The target is thioredoxin from Echinacea.

Target sequence: MASGHETFSCLRSKQDFDSILSTSGDKLVVIYFSATWCGPCRSISPEFETLSKDPEIASNVVFCKADVDEASEIAEECEVQCMPTFCFFRGESKIYQFSGGNKGRLREYIAKYK

Starting binder sequence: GNEEADRRVLRLIEVVARRYGGKMSEEALRKLREHRREMRRYVRRRDRKRVKSLMFYLYVFIRFFAPDDPEIMRELRRLRREYR

Computed backbone of the complex, before any changes:
Amino acid sequence: MASGHETFSCLRSKQDFDSILSTSGDKLVVIYFSATWCGPCRSISPEFETLSKDPEIASNVVFCKADVDEASEIAEECEVQCMPTFCFFRGESKIYQFSGGNKGRLREYIAKYK
Amino acid sequence: GNEEADRRVLRLIEVVARRYGGKMSEEALRKLREHRREMRRYVRRRDRKRVKSLMFYLYVFIRFFAPDDPEIMRELRRLRREYR
């Protein structure tokens, strides 16, 4: 069975980051910062993917993922200090940020800001 | 020119690998070695923008593996400030 649909964007460069923020309109942008060496990231990555595939949520939310090994300039721009970290944007403004693999908090703030 | 701080960063990477390498996966160790090589390269080329960005990444990486090591964290925070 073939698959290849991604419900989130993988950001690598500052240009990718700027582009996604400038083209998302009024939608909430959620950027999930991860790393392959981050054990807790393994636990929350499925939840992030599930949320990105939920049509009731995804119609109003742009989901992005950034690997800090490949996207360190984006991580620095967002002041990421630990893993995992979730940043929330509206337009070009960061409206919220939290760290840790708290699934409840992730769902809560997506619901709040979408 | 922050040649002393650059040497201290490279030394810190070696200390972290020695003390915490056993808690790292092969992928994490490979990334740490890769970033040590990149730091040397960027320092040699005087690419201060990339040195600064890599120092930010190293802060996140090292803090992840050694958050409760007061010697490493004190040095890491000092270096973070020096590269700001």

Every structure here is predicted, and every outcome rests on a computed score for the interface, not on a measurement.

The binder's F61, on helix 3, rests against the target's W37. What happens with F61Y? The mutant is inferior by the score, so the starting design remains the current lead. No reliable placement on the target emerges for it. The added hydroxyl may be unwelcome in a nonpolar contact with tryptophan, though there is no trustworthy structure to confirm this.

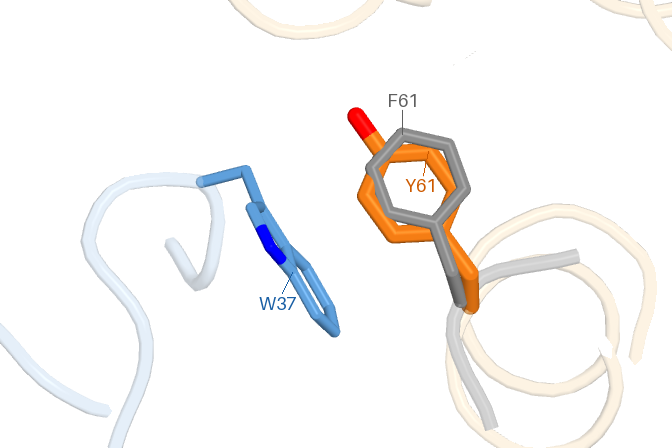
F61Y beside the target's W37, with the old side chain in gray, the new one in orange and the target in blue. Only one of the repeated predictions is pictured each time, with dashes for its possible hydrogen bonds; the text follows the consensus of the predictions, so the two can differ.

Binder residue E27, on helix 2, touches the target's T36, while K52, on helix 3, grazes the target's E76. How do E27Q and K52R fare together? The score hardly moves, and neither is kept. Q27 and R52 reproduce the old contacts, suggesting that the contact with T36 needs no negative charge.

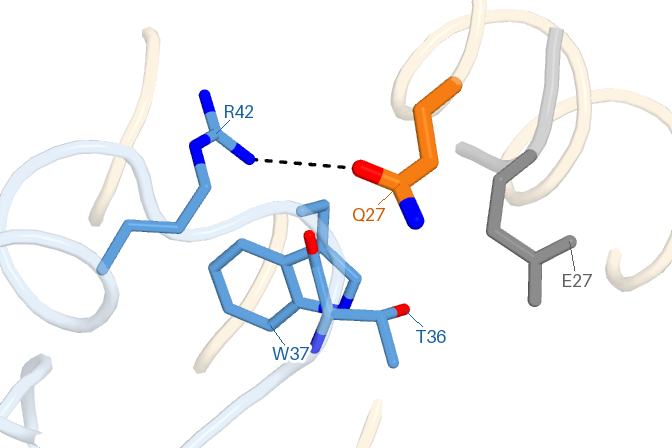
E27Q with the target's T36, W37 and R42.

What does R63Q do, given that R63 on binder helix 3 hydrogen-bonds to the backbone of the target's Q81? Predicted binding is about the same, and R63 stays. Glutamine's amide also bonds to that backbone, which probably lets it stand in for arginine.

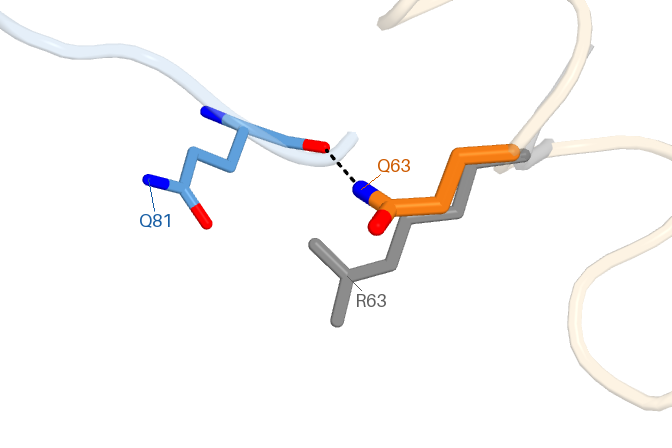
R63Q beside the target's Q81.

S53, on binder helix 3, only brushes the target's S72 and E76. How does S53R compare? It is expected to be a stronger binder and becomes the current lead. R53 settles against S72, and the binder's K31 gains a contact with the target's W37. The longer side chain may help by reaching a target helix that serine scarcely meets.

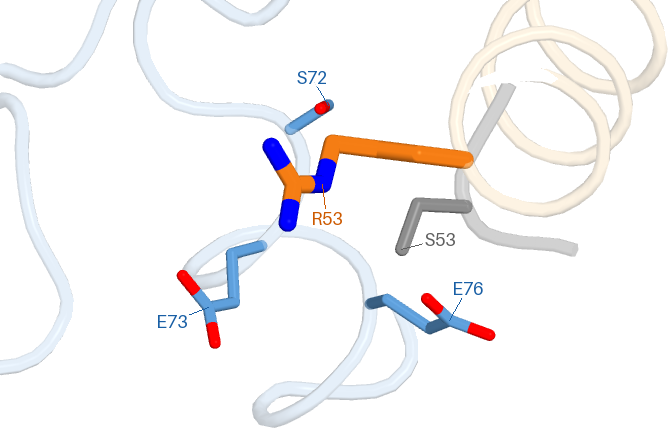
S53R with the target's S72, E73 and E76.

In the current lead, K52 has no lasting target contact and F61 lies against the target's W37. What comes of pairing K52R with F61M? This step is superior by the score, and both mutations are carried forward. M61 keeps the W37 contact, while R52 finds no regular partner. The target's D69 gains a salt bridge with the binder's K31 and loses its hydrogen bond to the binder's Y57. Flexible methionine may fit the tryptophan ring more comfortably, but neither mutation is tested alone, so the credit belongs to the pair.

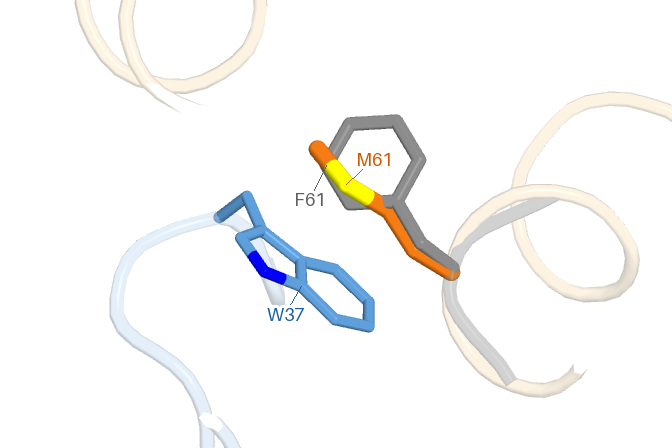
F61M beside the target's W37.

The binder's R63 now only skims the target's Q81 and C82. What is the effect of R63N? A weaker binder is expected, so the mutation is dropped. Yet N63 hydrogen-bonds to the Q81 backbone, and the binder's Y59 also comes to rest on Q81. These added contacts do not explain the decline.

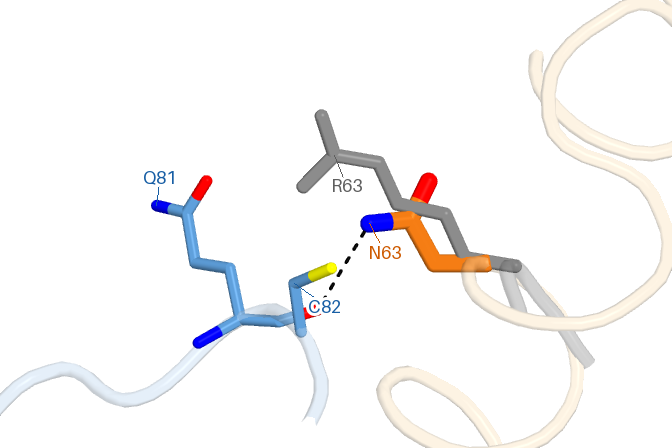
R63N with the target's Q81 and C82.

F56, on binder helix 3, lies against A75 and E76 in a target helix. How does the design respond to F56L? By the score it is far inferior, and F56 is retained. L56 touches E76 but not A75, and the binder's F64 loses contact with the target's P40. Leucine may cover this patch less fully than the aromatic ring, letting the binder shift.

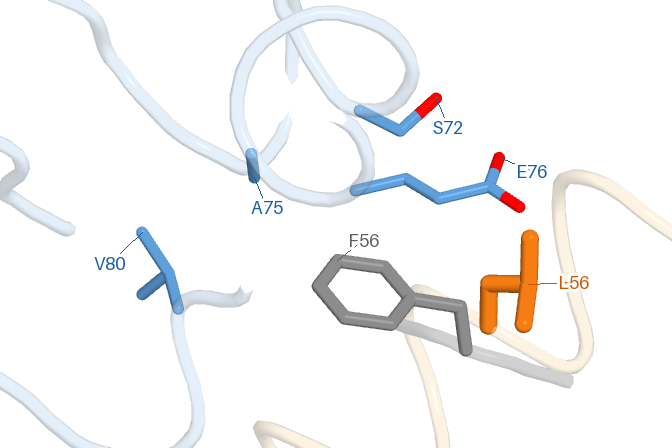
F56L with the target's S72, A75, E76 and V80.

From helix 4, the binder's R80 forms a salt bridge with the target's E76. Where does R80K leave the design? It is expected to bind more weakly and is set aside. K80 makes no steady contact with the target, and the binder's F64 parts from the target's M83. Lysine keeps the charge, so arginine's longer reach and broad guanidinium group probably matter here.

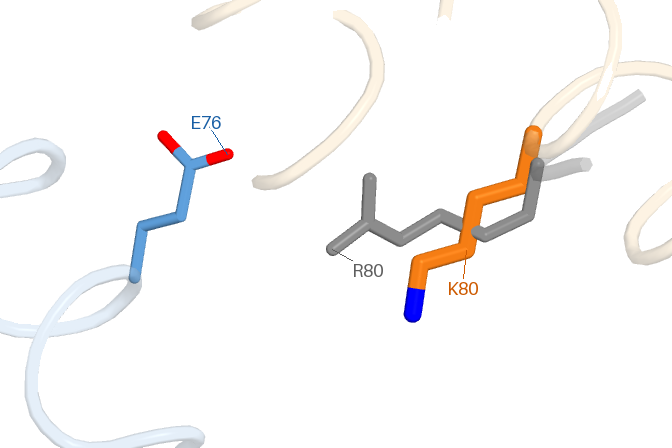
R80K with the target's E76.

Y57, on binder helix 3, hydrogen-bonds to the target's W37 and presses against W37, V68 and D69. What follows from Y57L? The result is superior by the score and takes over as the current lead. L57 sits against the target's S72 instead, and the salt bridge from the binder's K31 to D69 disappears. The lost contacts do not account for a gain, but a smaller, nonaromatic side chain may let the helix seat more easily.

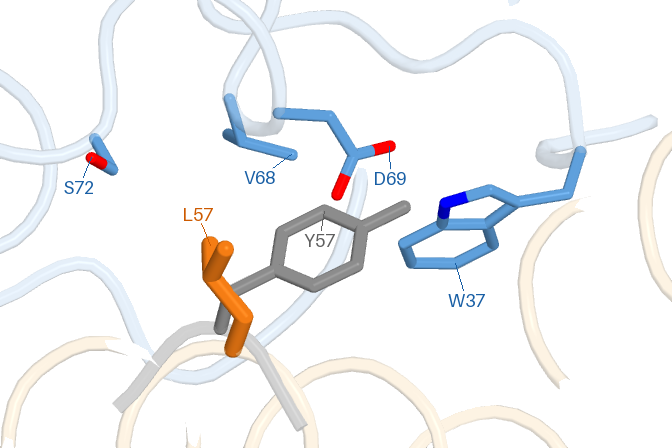
Y57L with the target's W37, V68, D69 and S72.

With L57 in place, the binder's F56 touches the target's A75, E76 and V80. How does F56L fare in this setting? The prediction is for a weaker binder, and the current lead stands. L56 holds A75 and E76 but misses V80, and the binder's F64 loses the target's M83. New contacts from binder H35 to target D69 and from binder L57 to target V68 apparently fail to make up for the missing ring.

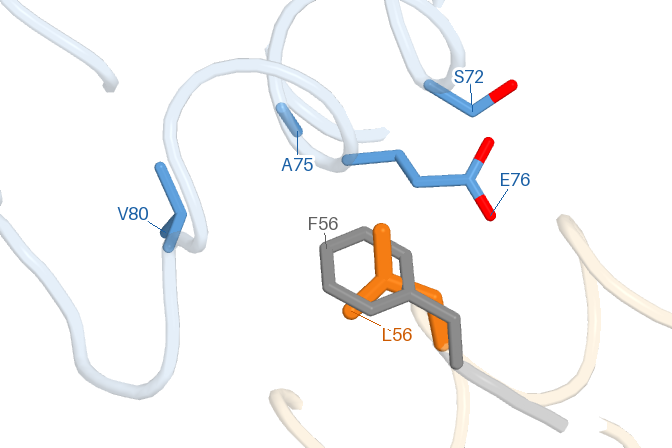
F56L in the L57 design, with the target's S72, A75, E76 and V80.

The binder's L57 leans on the target's S72. What does L57F bring? This mutant is far inferior by the score, so leucine stays. F57 meets the target's W37, V68 and D69, as tyrosine did, but lacks the hydrogen bond. Both aromatic residues trail leucine, which suggests that a bulky ring fits poorly here even though it touches more of the target.

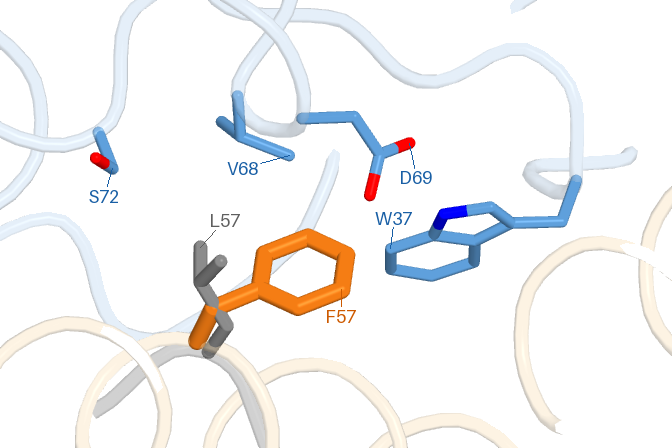
L57F with the target's W37, V68, D69 and S72.

Binder residue R53 now contacts the target's S72 and E73 and forms a salt bridge with its E76. What happens when R53E reverses the charge? The two designs are roughly level by the score, and R53 is kept. E53 barely reaches S72, while a salt bridge appears between the binder's E27 and the target's R42. That pairing may offset the loss, and a positive charge at position 53 seems not to be essential.

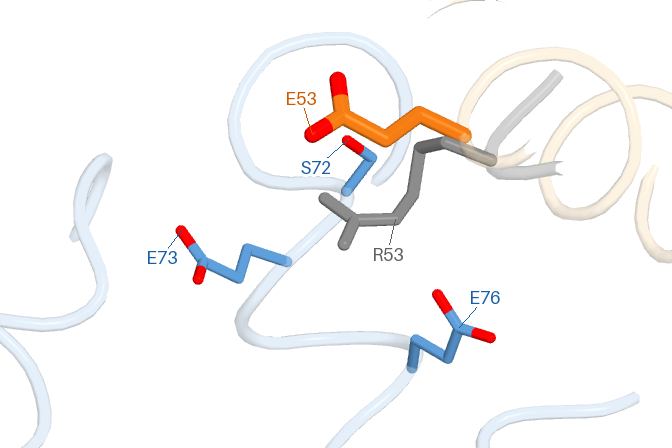
R53E with the target's S72, E73 and E76.

R45, on binder helix 2, has no consistent contact with the target. How does R45A compare with the current lead? Expected binding is essentially unchanged, and the mutation is not adopted. Alanine finds no partner either, so the long side chain probably adds little to the interface.

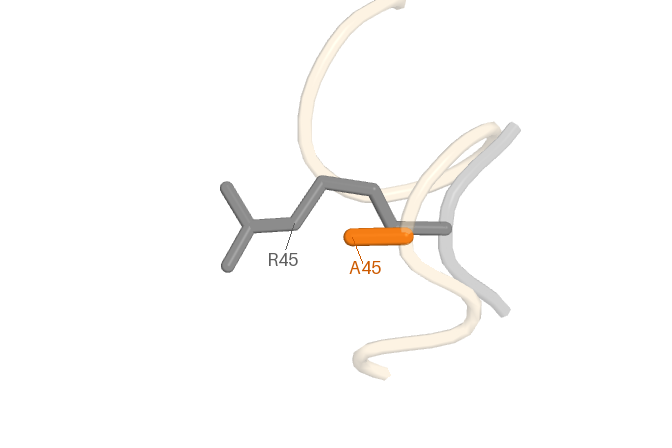
R45A, with no target residue near enough to draw.

What about G22E, on binder helix 1, where the glycine makes no regular target contact? The step is neutral by the score, and G22 remains. Glutamate also stays clear of the target, which likely explains why its added bulk and charge make little difference.

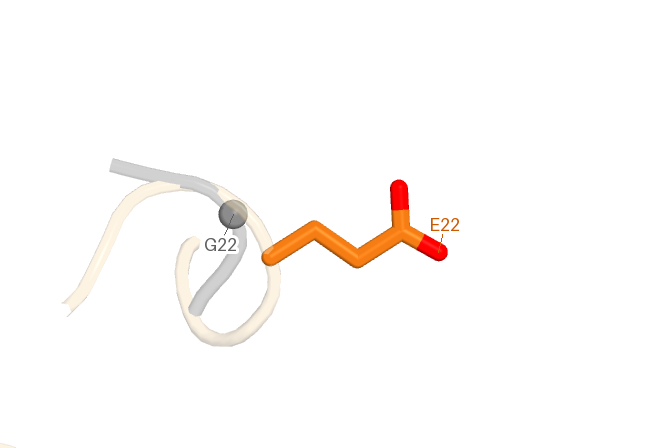
G22E, with no target residue within drawing range.

The binder's R30, on helix 2, lacks a steady partner on the target. What is the result of R30A? Neither a stronger nor a weaker binder is expected, so the current lead is unchanged. A30 is likewise unengaged, consistent with a position outside the interface.

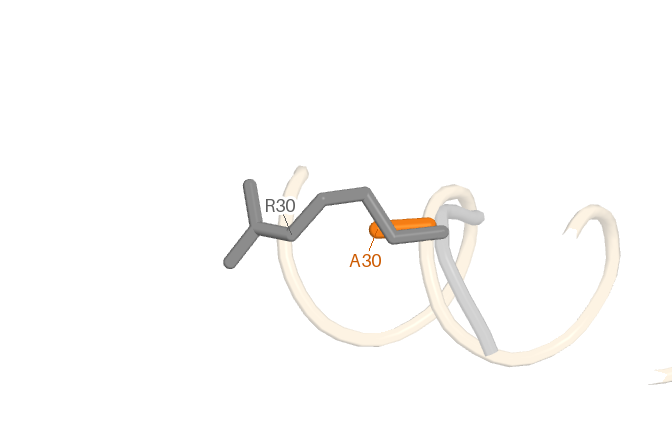
R30A, with no target residue close enough to appear.

On binder helix 3, L54 has no stable target contact, while F56 covers the target's A75, E76 and V80. How do L54S and F56L perform together? They come out about even with the current lead by the score and are not carried forward. S54 does not engage the target, L56 keeps only A75 and E76, and the binder's H35 gains a contact with the target's D69. Since F56L alone is inferior in this same design, L54S appears to compensate, although the contacts do not show how.

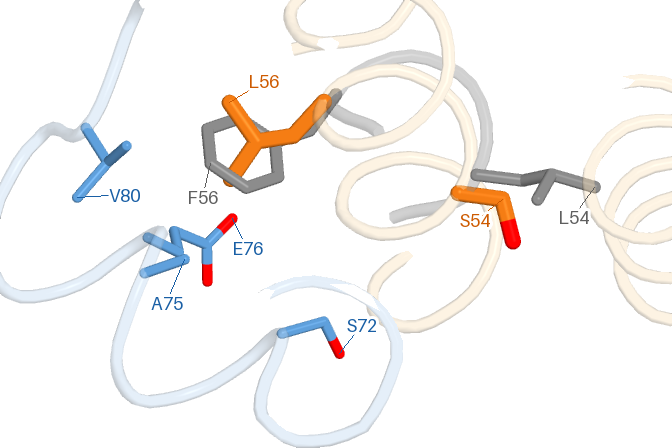
F56L and L54S with the target's S72, A75, E76 and V80.

Starting again from the binder's F56 against the target's A75, E76 and V80, what does F56I do? It is expected to be a much weaker binder and is discarded. I56 retains only E76. The binder's R53 also loses the target's S72, while its L57 picks up the target's V68. Isoleucine branches close to the backbone and probably cannot span the patch as phenylalanine does.

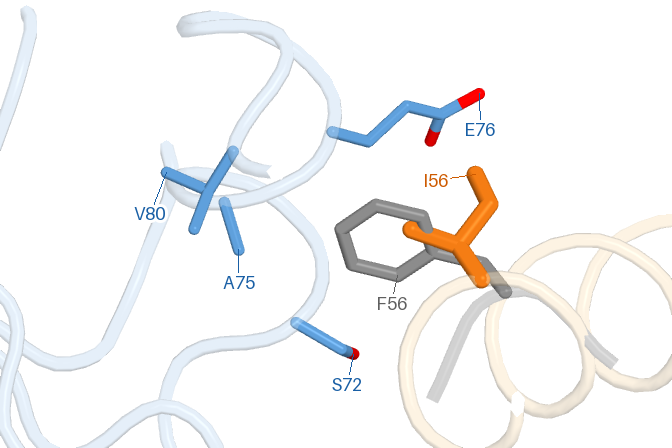
F56I with the target's S72, A75, E76 and V80.

E14, on binder helix 1, makes no persistent contact with the target. How does E14D turn out? The score is much the same, and E14 is retained. D14 has no steady partner either, so shortening this acidic side chain presumably leaves the interface undisturbed.

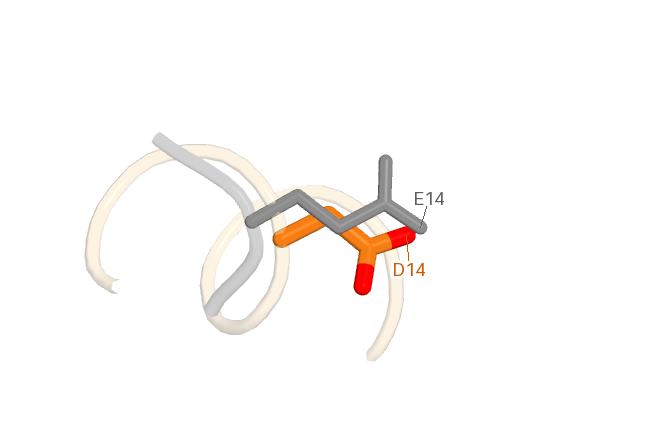
E14D, with no target residue nearby to draw.

The best design overall carries K52R, S53R, Y57L and F61M. It is far superior to the starting design by the score, and its interface is predicted with confidence.

Final binder sequence: GNEEADRRVLRLIEVVARRYGGKMSEEALRKLREHRREMRRYVRRRDRKRVRRLMFLLYVMIRFFAPDDPEIMRELRRLRREYR

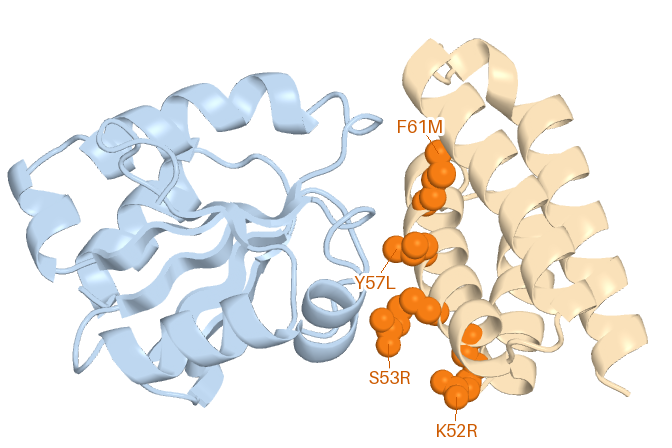
The whole final complex, with the target in pale blue, the binder in pale orange and the side chains that differ from the start as orange spheres.

Against this target, the predictions favor a binder whose helix 3 presents a largely nonpolar face. The target's W37 is surrounded by the binder's V60, M61, F64 and F65, joined by A28 and K31 from helix 2. F64 also reaches the target's C38, P40 and M83. Of these binder positions only 61 is varied, and there methionine, introduced alongside K52R, is favored. Toward the target's helix, the predictions prefer phenylalanine at binder position 56, spanning target A75, E76 and the loop residue V80, and leucine at 57, against target S72.

Polar contacts border this face. Arginine is favored at binder position 80, where it pairs with the target's E76. At 53, arginine is superior to serine, but glutamate does about as well, so length may count for more than charge. Position 63 accepts arginine or glutamine beside the target's Q81, and the binder's K31 and H35 meet the target's D69. The mutations tried at binder positions 14, 22, 30 and 45 make little difference.

The predictions argue against tyrosine at binder position 61, aromatic rings at 57, asparagine at 63 and lysine at 80. They also disfavor isoleucine or leucine at 56, with leucine tolerated only in the company of L54S.